The starting design was a nanobody set against a PqqD family protein from Eubacteriales, with CDR1, CDR2 and CDR3 all touching a largely helical face of the target.

Target sequence: MEYRVNPNAVYVEVCDEYLLVAVGEARGRLPQLRKLSESGAFIWRELEKGLASESIICAVMQEYEVSCDEAQSGFAAFVSTLMKEGYITESE

Starting nanobody: QVKLEESGGGLVQAGGSLRLSCAASGSTFAFNTMGWFRQAPGKEREFVADIDFFFSDQYYADSVKGRFTIYRDNYKNTVYLQMNSLKPEDTAVYYCNARNSASRKEYWGQGTQVTVSS

Predicted starting complex, target first:
């Protein structure tokens, strides 16, 4: 499964914070700022690359030294929220 | 298996402060939300506060807004509940809770007693 990030949700790092900034048409539909944790930011950057879910789950397993089940569960929880809030959509 | 270990409860006079801690075994990815519920004698368990581990969103029950602060350690599966301006009605057993919204797995601690005297 591939996802497409909202082009009007811009990722920035400022003073050790990880942020999604709503620009353009997203300003009135998304929060002006949406804070991500370090692990949320890691997954977001992988989604921005347009990688398939399996590749992102592998990257999580390597970066955080977690099992496949843990990485799948965490990825699924994060993606579910991102889709619900309009930050990503399914490509296929 | 996720295990939750609470600490920091006790007896305090009204207007005082306490800080609760909850340490979870396992990785950040075992669950995406950690927080606190409480249960006073004769009452149903109620939500107090939680924090999302991917978004760092903090949510509070109306009864504790402005008095309680939830926060996490950046490198651990540990959350803290700073409780200020405590009132006798805050007296309860406080339970740590962790959840994964995708798998719907849920974990509870054994609880820690907070008693606020007049």
């Amino acid at each position: 499964m591939e996802y497409r990030v909202n082009p009007n949700a811009v990722y920035v790092e400022v003073c050790d914070e990880y942020l999604l900034v709503a620009v353009g048409e997203a300003r009135g539909r998304l929060p002006q700022l949406r804070k991500l944790s370090e692990s949320g930011a890691f997954i977001w950057r992988e989604l921005e690359k347009g990688l398939a879910s399996e590749s992102i789950i592998c990257a999580v397993m390597q970066e955080y030294e977690v099992s496949c089940d843990e990485a799948q569960s965490g990825f699924a929880a994060f993606v579910s929220t991102l889709m619900k809030e309009g930050y990503i959509t399914e490509s296929e | 298996q996720v295990k939750l270990e609470e600490s920091g409860g006790g007896l305090v006079q009204a207007g005082g402060s306490l800080r609760l801690s909850c340490a979870a075994s396992g990785s950040t990815f075992a669950f995406n939300t950690m927080g606190w519920f409480r249960q006073a004698p004769g009452k149903e368990r109620e939500f107090v506060a939680d924090i999302d581990f991917f978004f760092s969103d903090q949510y509070y029950a109306d009864s504790v807004k402005g008095r309680f602060t939830i926060y996490r350690d950046n490198y651990k599966n540990t959350v803290y509940l700073q409780m200020n301006s405590l009132k006798p009605e805050d007296t309860a057993v406080y339970y740590c809770n962790a959840r994964n919204s995708a798998s719907r797995k849920e974990y509870w601690g054994q609880g820690t007693q907070v008693t606020v005297s007049s």

Residues are numbered sequentially along each chain, not by an antibody scheme. In CDR1, F29 lay against target V60, Y64, V66, E70 and G74. In CDR2, F54 covered target S39, G40, G74 and F78 while its backbone hydrogen-bonded to target S37, and F55 rested on target R34, L36, F78, T81 and L82. All structures and binding effects were computed, and none has been tested experimentally. Each variant carried nanobody mutations made in the incumbent, the best design up to that point, and was compared with it.

The first variant was T28I+S56E+D57E. T28 had no stable contact, S56 touched target K35, and D57 formed a salt bridge with target R34. Predicted affinity was higher, and the variant became the incumbent. I28 reached target Y64, E56 touched target K35 and S37, and E57 kept the bridge. Added hydrophobic contact and an acid beside a lysine may both have helped.

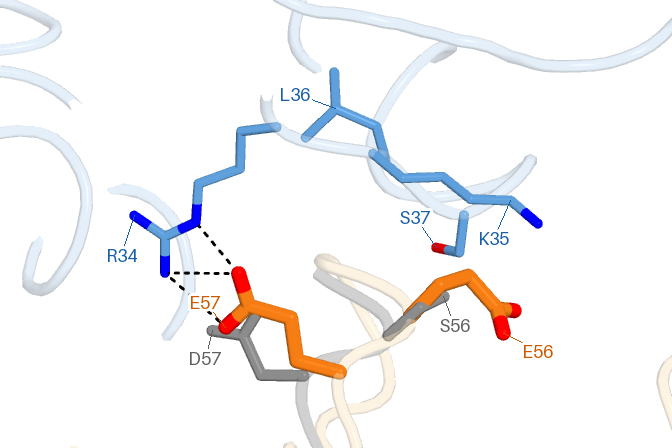
S56E and D57E near target R34, K35 and S37, with old side chains gray, new ones orange and target residues blue. Dashes in these pictures mark polar contacts in a single prediction; some don't hold up in repeat predictions, and the text doesn't count them.

S27T+E57I changed a CDR1 serine that touched target V66 and E70, along with the partner of target R34. It scored far below the incumbent. T27 retained only E70, while I57 lay against R34 without balancing its charge. Losing the salt bridge was a plausible cost.

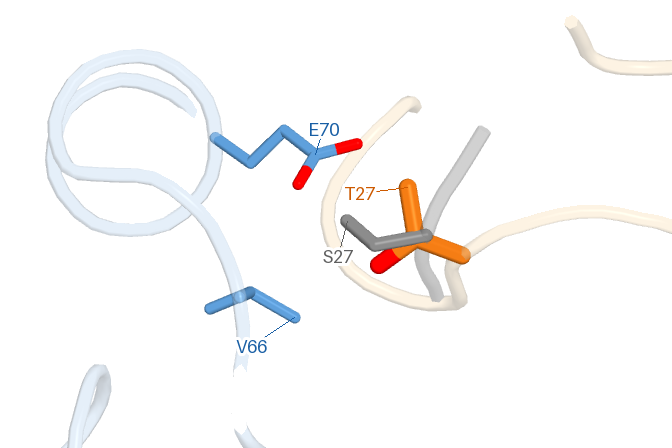
S27T beside target V66 and E70.

F54Y+F55G altered both CDR2 rings that met target F78. The modelled interface deteriorated sharply, and no reliable binding mode emerged. Glycine removed a large hydrophobic side chain, and tyrosine's hydroxyl may have fitted poorly against the helices.

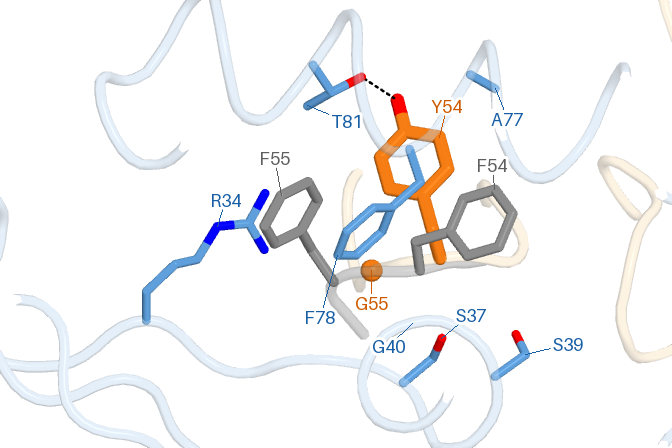
F54Y and F55G with target R34, S37, G40, F78 and T81.

In N32D+F53L, the CDR1 asparagine had touched target A77, and the CDR2 phenylalanine had bonded through its backbone to target S37. The pair was predicted to be beneficial and was carried forward. D32 kept A77, L53 added a backbone bond to target S39, and nanobody F29 and A30 gained target I43 and E70, respectively. The loops may have settled more snugly, though neither mutation was tested alone.

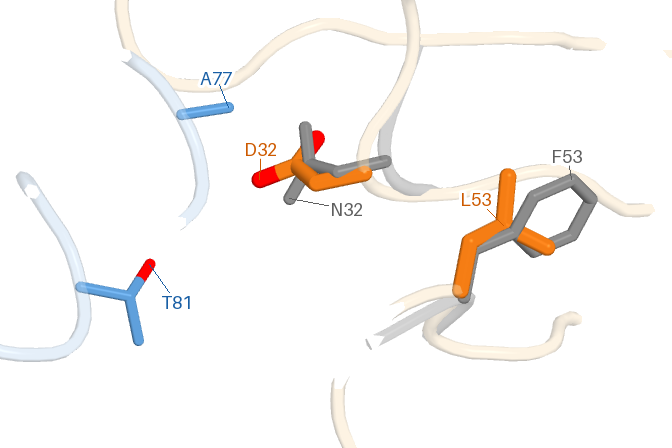
F53L and N32D with target A77 and T81.

D32A+F54L+F55L+A102D replaced the CDR2 rings and the two residues on target A77, including A102 in CDR3. Predicted affinity was much lower, and the nanobody shifted. A32 lost its contact, the leucines covered less of the hydrophobic surface, and D102 came close to target E70. Poorer filling and charge repulsion probably combined.

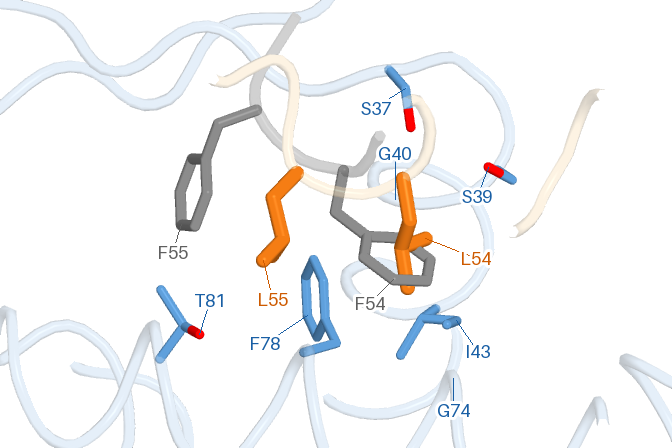
F54L and F55L with target S37, G40, I43, F78 and T81.

F29G+L53F+F54S+N100R involved both rings that met target I43 and G74, a backbone partner of target S37, and a CDR3 asparagine bonded to the backbone of target S73. It scored far below the incumbent and could not be placed with confidence. Stripping away two aromatic side chains was the likeliest cause.

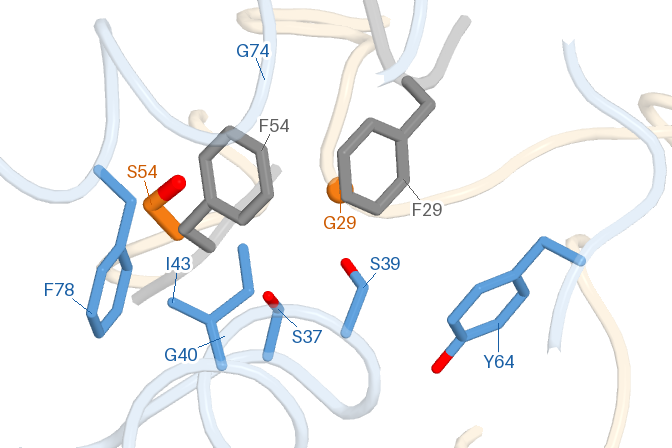
F54S and F29G with target G40, I43, Y64, G74 and F78.

S27T+A30S modified two small CDR1 residues that touched target E70. Predicted affinity was lower. T27 still touched target V66 and E70 but lacked the serine's backbone bond to E70, and S30 only grazed the surface. With other contacts gained, the explanation was uncertain, although both variants containing S27T had lost that bond.

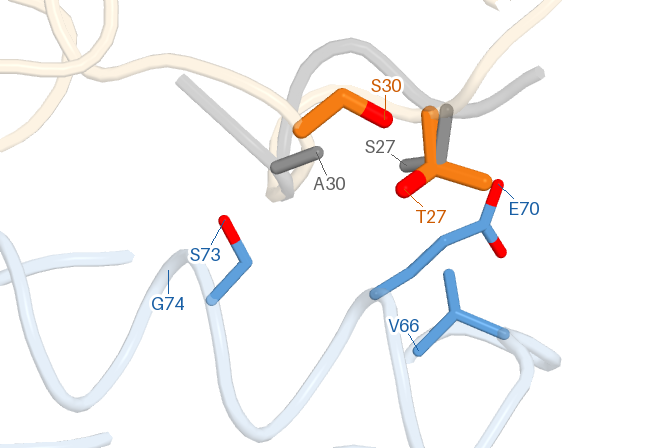
S27T and A30S near target V66, E70, S73 and G74.

A30G+S101T+A102V changed the alanine on target E70, a serine brushing target A77 and T81, and the alanine on target A76 and A77. It was predicted to be neutral, and the incumbent stayed. G30 made only glancing contact, T101 had no stable partner, and V102 kept A77, suggesting that these peripheral positions had some latitude.

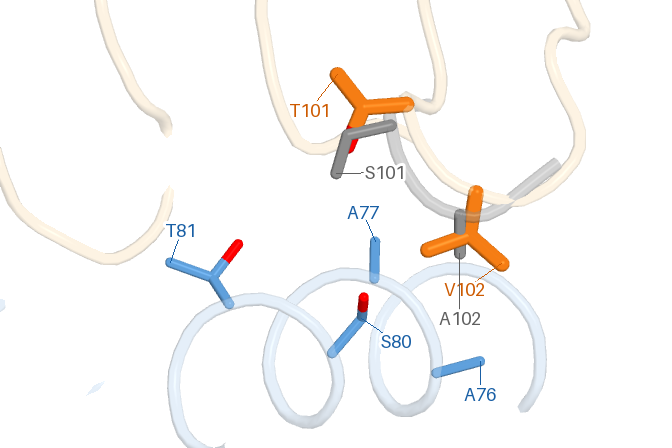
A102V and S101T near target A76, A77, S80 and T81.

E57D+A102V+R104G+K105V shortened the partner of target R34, enlarged the alanine on target A76 and A77, and removed two CDR3 charges that had no stable contacts. It scored above the incumbent and replaced it. D57 both touched and bridged R34, V102 lay on A77, and nanobody E56 gained a salt bridge to target K35, while nanobody S27 lost its main contacts. Better charge pairing may have contributed, but the contacts revealed no role for G104 or V105.

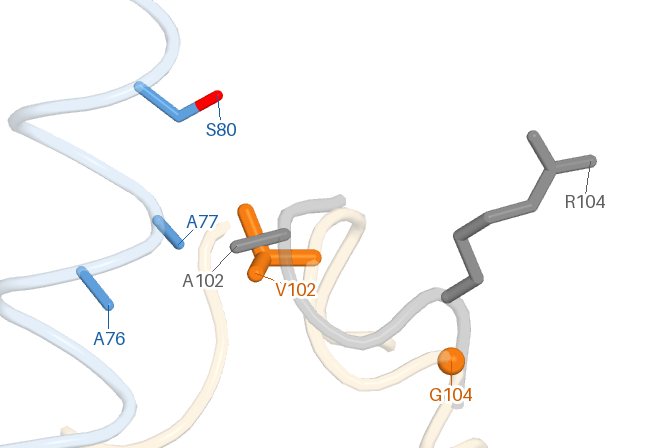
A102V and R104G with target A76, A77 and S80.

F29H+F54W+F55W+E56W exchanged all three interface phenylalanines and the partner of target K35. The combination was predicted to be strongly deleterious, with no dependable pose. Three adjacent tryptophans may have crowded CDR2, while histidine brought polarity to a hydrophobic site.

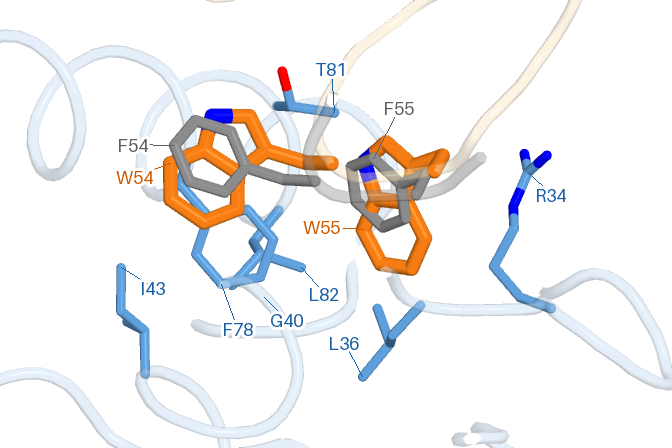
F54W and F55W with target R34, L36, I43, F78 and L82.

F29W+N100P+S101N changed the ring lying among target I43, V60, Y64 and A71, the asparagine bonded to target S73, and its unengaged neighbour. Predicted affinity was much lower. W29 kept much of its site but lost target A71 and G74. P100 made no stable contact, N101 bonded to S73, and nanobody D32 and V102 left target A77. Either the larger ring or the proline could have displaced the loops.

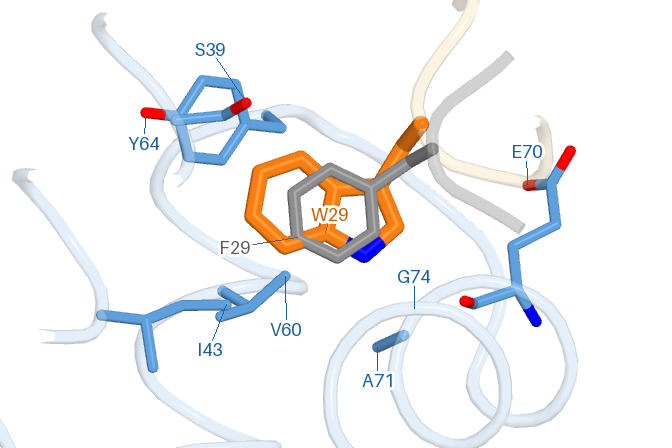
F29W among target I43, V60, Y64, E70, A71 and G74.

S27W+D52P+F55L+N100Q combined two marginal positions, near target E70 and R34 respectively, with the ring on target F78 and the partner of target S73. The modelled interface deteriorated markedly. W27 gained target D69 and E70, but L55 kept only R34, and P52 and Q100 had no stable contacts. The new peripheral contact apparently could not offset the losses at the centre.

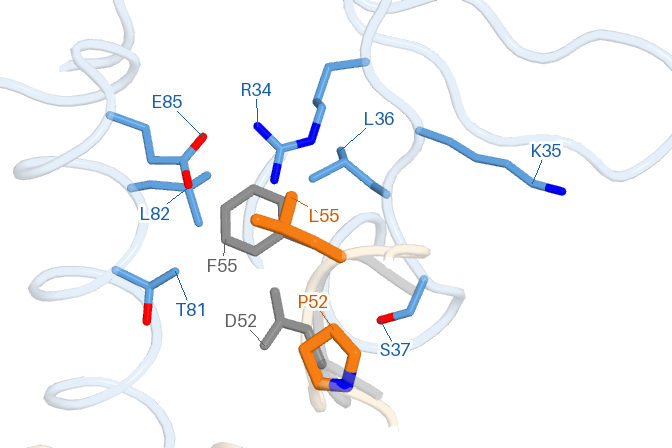
F55L and D52P near target R34, L36, T81 and L82.

In D52Y+L53R+D57Q+S101R, D52 had grazed target R34, L53 had bonded to target S37, D57 had bridged R34, and S101 had been free. The variant scored below the incumbent. Y52 bonded to target T81, R53 kept the backbone bond, and R101 found no partner. Q57 hydrogen-bonded to R34, but both CDR2 salt bridges disappeared, suggesting that a more positive loop suited this basic strand less well.

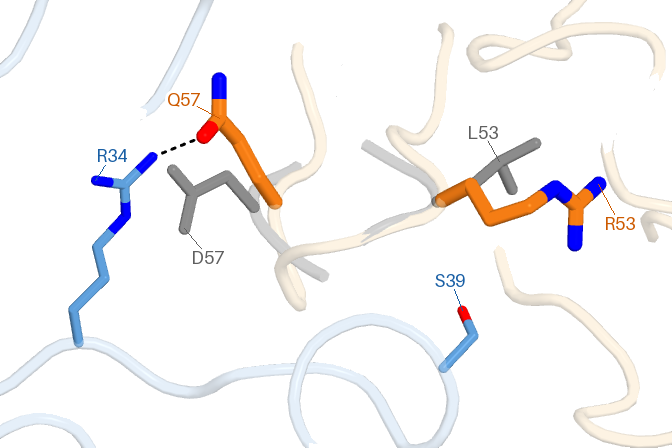
L53R and D57Q with target R34 and S39.

S27G+F54Y+F55S changed the serine skimming target V66 and E70 and the two rings on target F78. Predicted affinity was far lower, and the pose was unresolved. As with F54Y+F55G, a small residue at position 55 probably left hydrophobic surface uncovered, so tyrosine's own effect remained unknown.

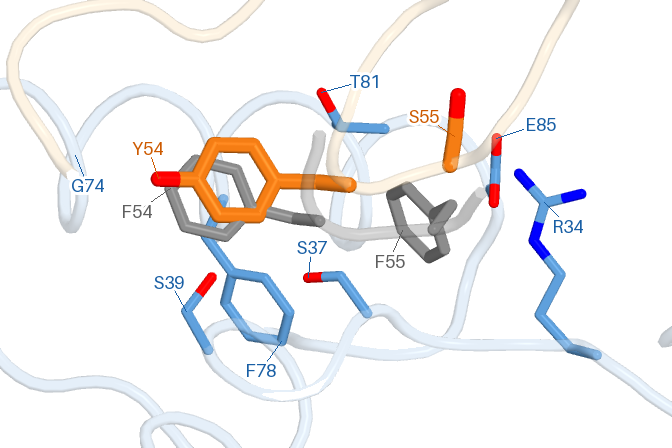
F54Y and F55S with target R34, S37, G74, F78 and T81.

F29L+F55N+D57N replaced the rings on target Y64 and F78 and the acid on target R34. It was predicted to be strongly deleterious, and no convincing complex formed in the model. Hydrophobic contact and charge pairing were probably weakened together.

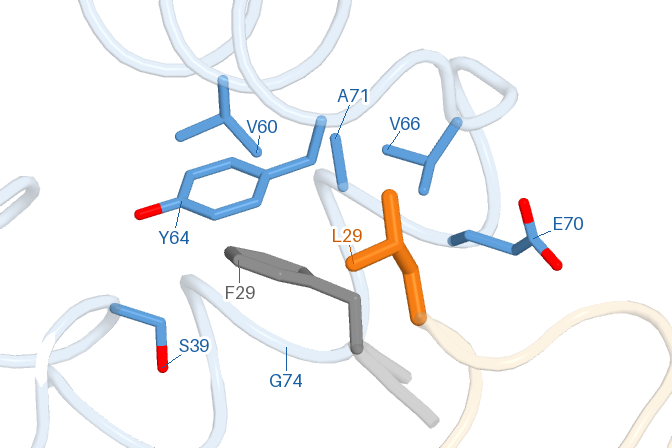
F29L, laid onto the incumbent's pose, with target V60, Y64, A71 and G74.

F54W+F55L+N100L again changed the CDR2 rings on target F78 and the partner of target S73. It scored far below the incumbent. W54 preserved the phenylalanine's contacts, but L55 lost target L36 and F78, L100 lost the hydrogen bond, and nanobody F29 withdrew from target I43, V60 and A71. The bulkier ring may have displaced F29, although F55L and N100L offered explanations of their own.

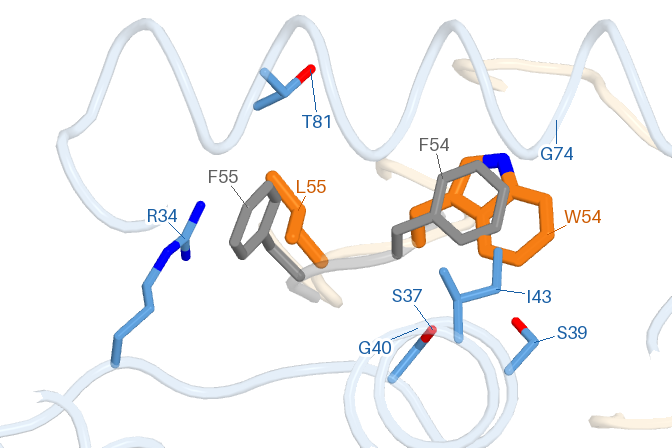
F54W and F55L with target R34, S37, G40, I43 and T81.

A30G+T33V altered the alanine on target E70 and a CDR1 threonine with no stable contact. Predicted affinity was essentially unchanged, and the incumbent was retained. G30 skimmed target E70, S73 and G74, and V33 remained unengaged, again suggesting that the methyl group at position 30 mattered little.

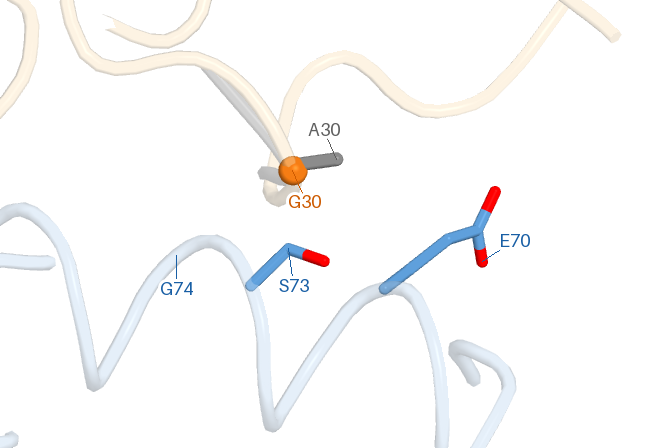
A30G near target E70, S73 and G74.

The best design overall therefore carried T28I+N32D+F53L+S56E+A102V+R104G+K105V, with position 57 restored to aspartate. It scored far above the starting design, and its interface was modelled with confidence.

Final nanobody: QVKLEESGGGLVQAGGSLRLSCAASGSIFAFDTMGWFRQAPGKEREFVADIDLFFEDQYYADSVKGRFTIYRDNYKNTVYLQMNSLKPEDTAVYYCNARNSVSGVEYWGQGTQVTVSS

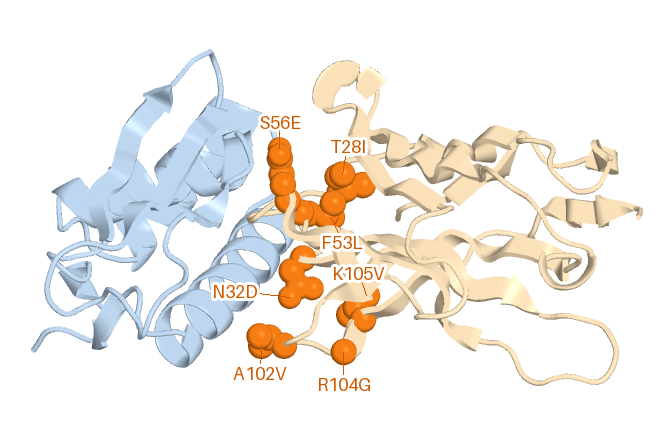
The final complex, with the target pale blue, the nanobody pale orange and side chains differing from the start as orange spheres.

For this target, the predictions favored phenylalanine at three nanobody positions: F29 among target I43, V60, Y64 and A71, F54 over target G40, G74 and F78, and F55 against target L36, F78, T81 and L82. Every variant that replaced any of them scored far lower, although always with other mutations present. The predictions also favored CDR2 backbone bonds to target S37, acids at nanobody positions 56 and 57 facing target K35 and R34, and asparagine at position 100 beside target S73. Alanine or glycine was tolerated at position 30, and alanine or valine at 102. The changes to avoid, on this computed evidence, were shrinking, enlarging or adding polarity to the three rings, neutralising position 57, and introducing an acid at 102, where it could approach target E70.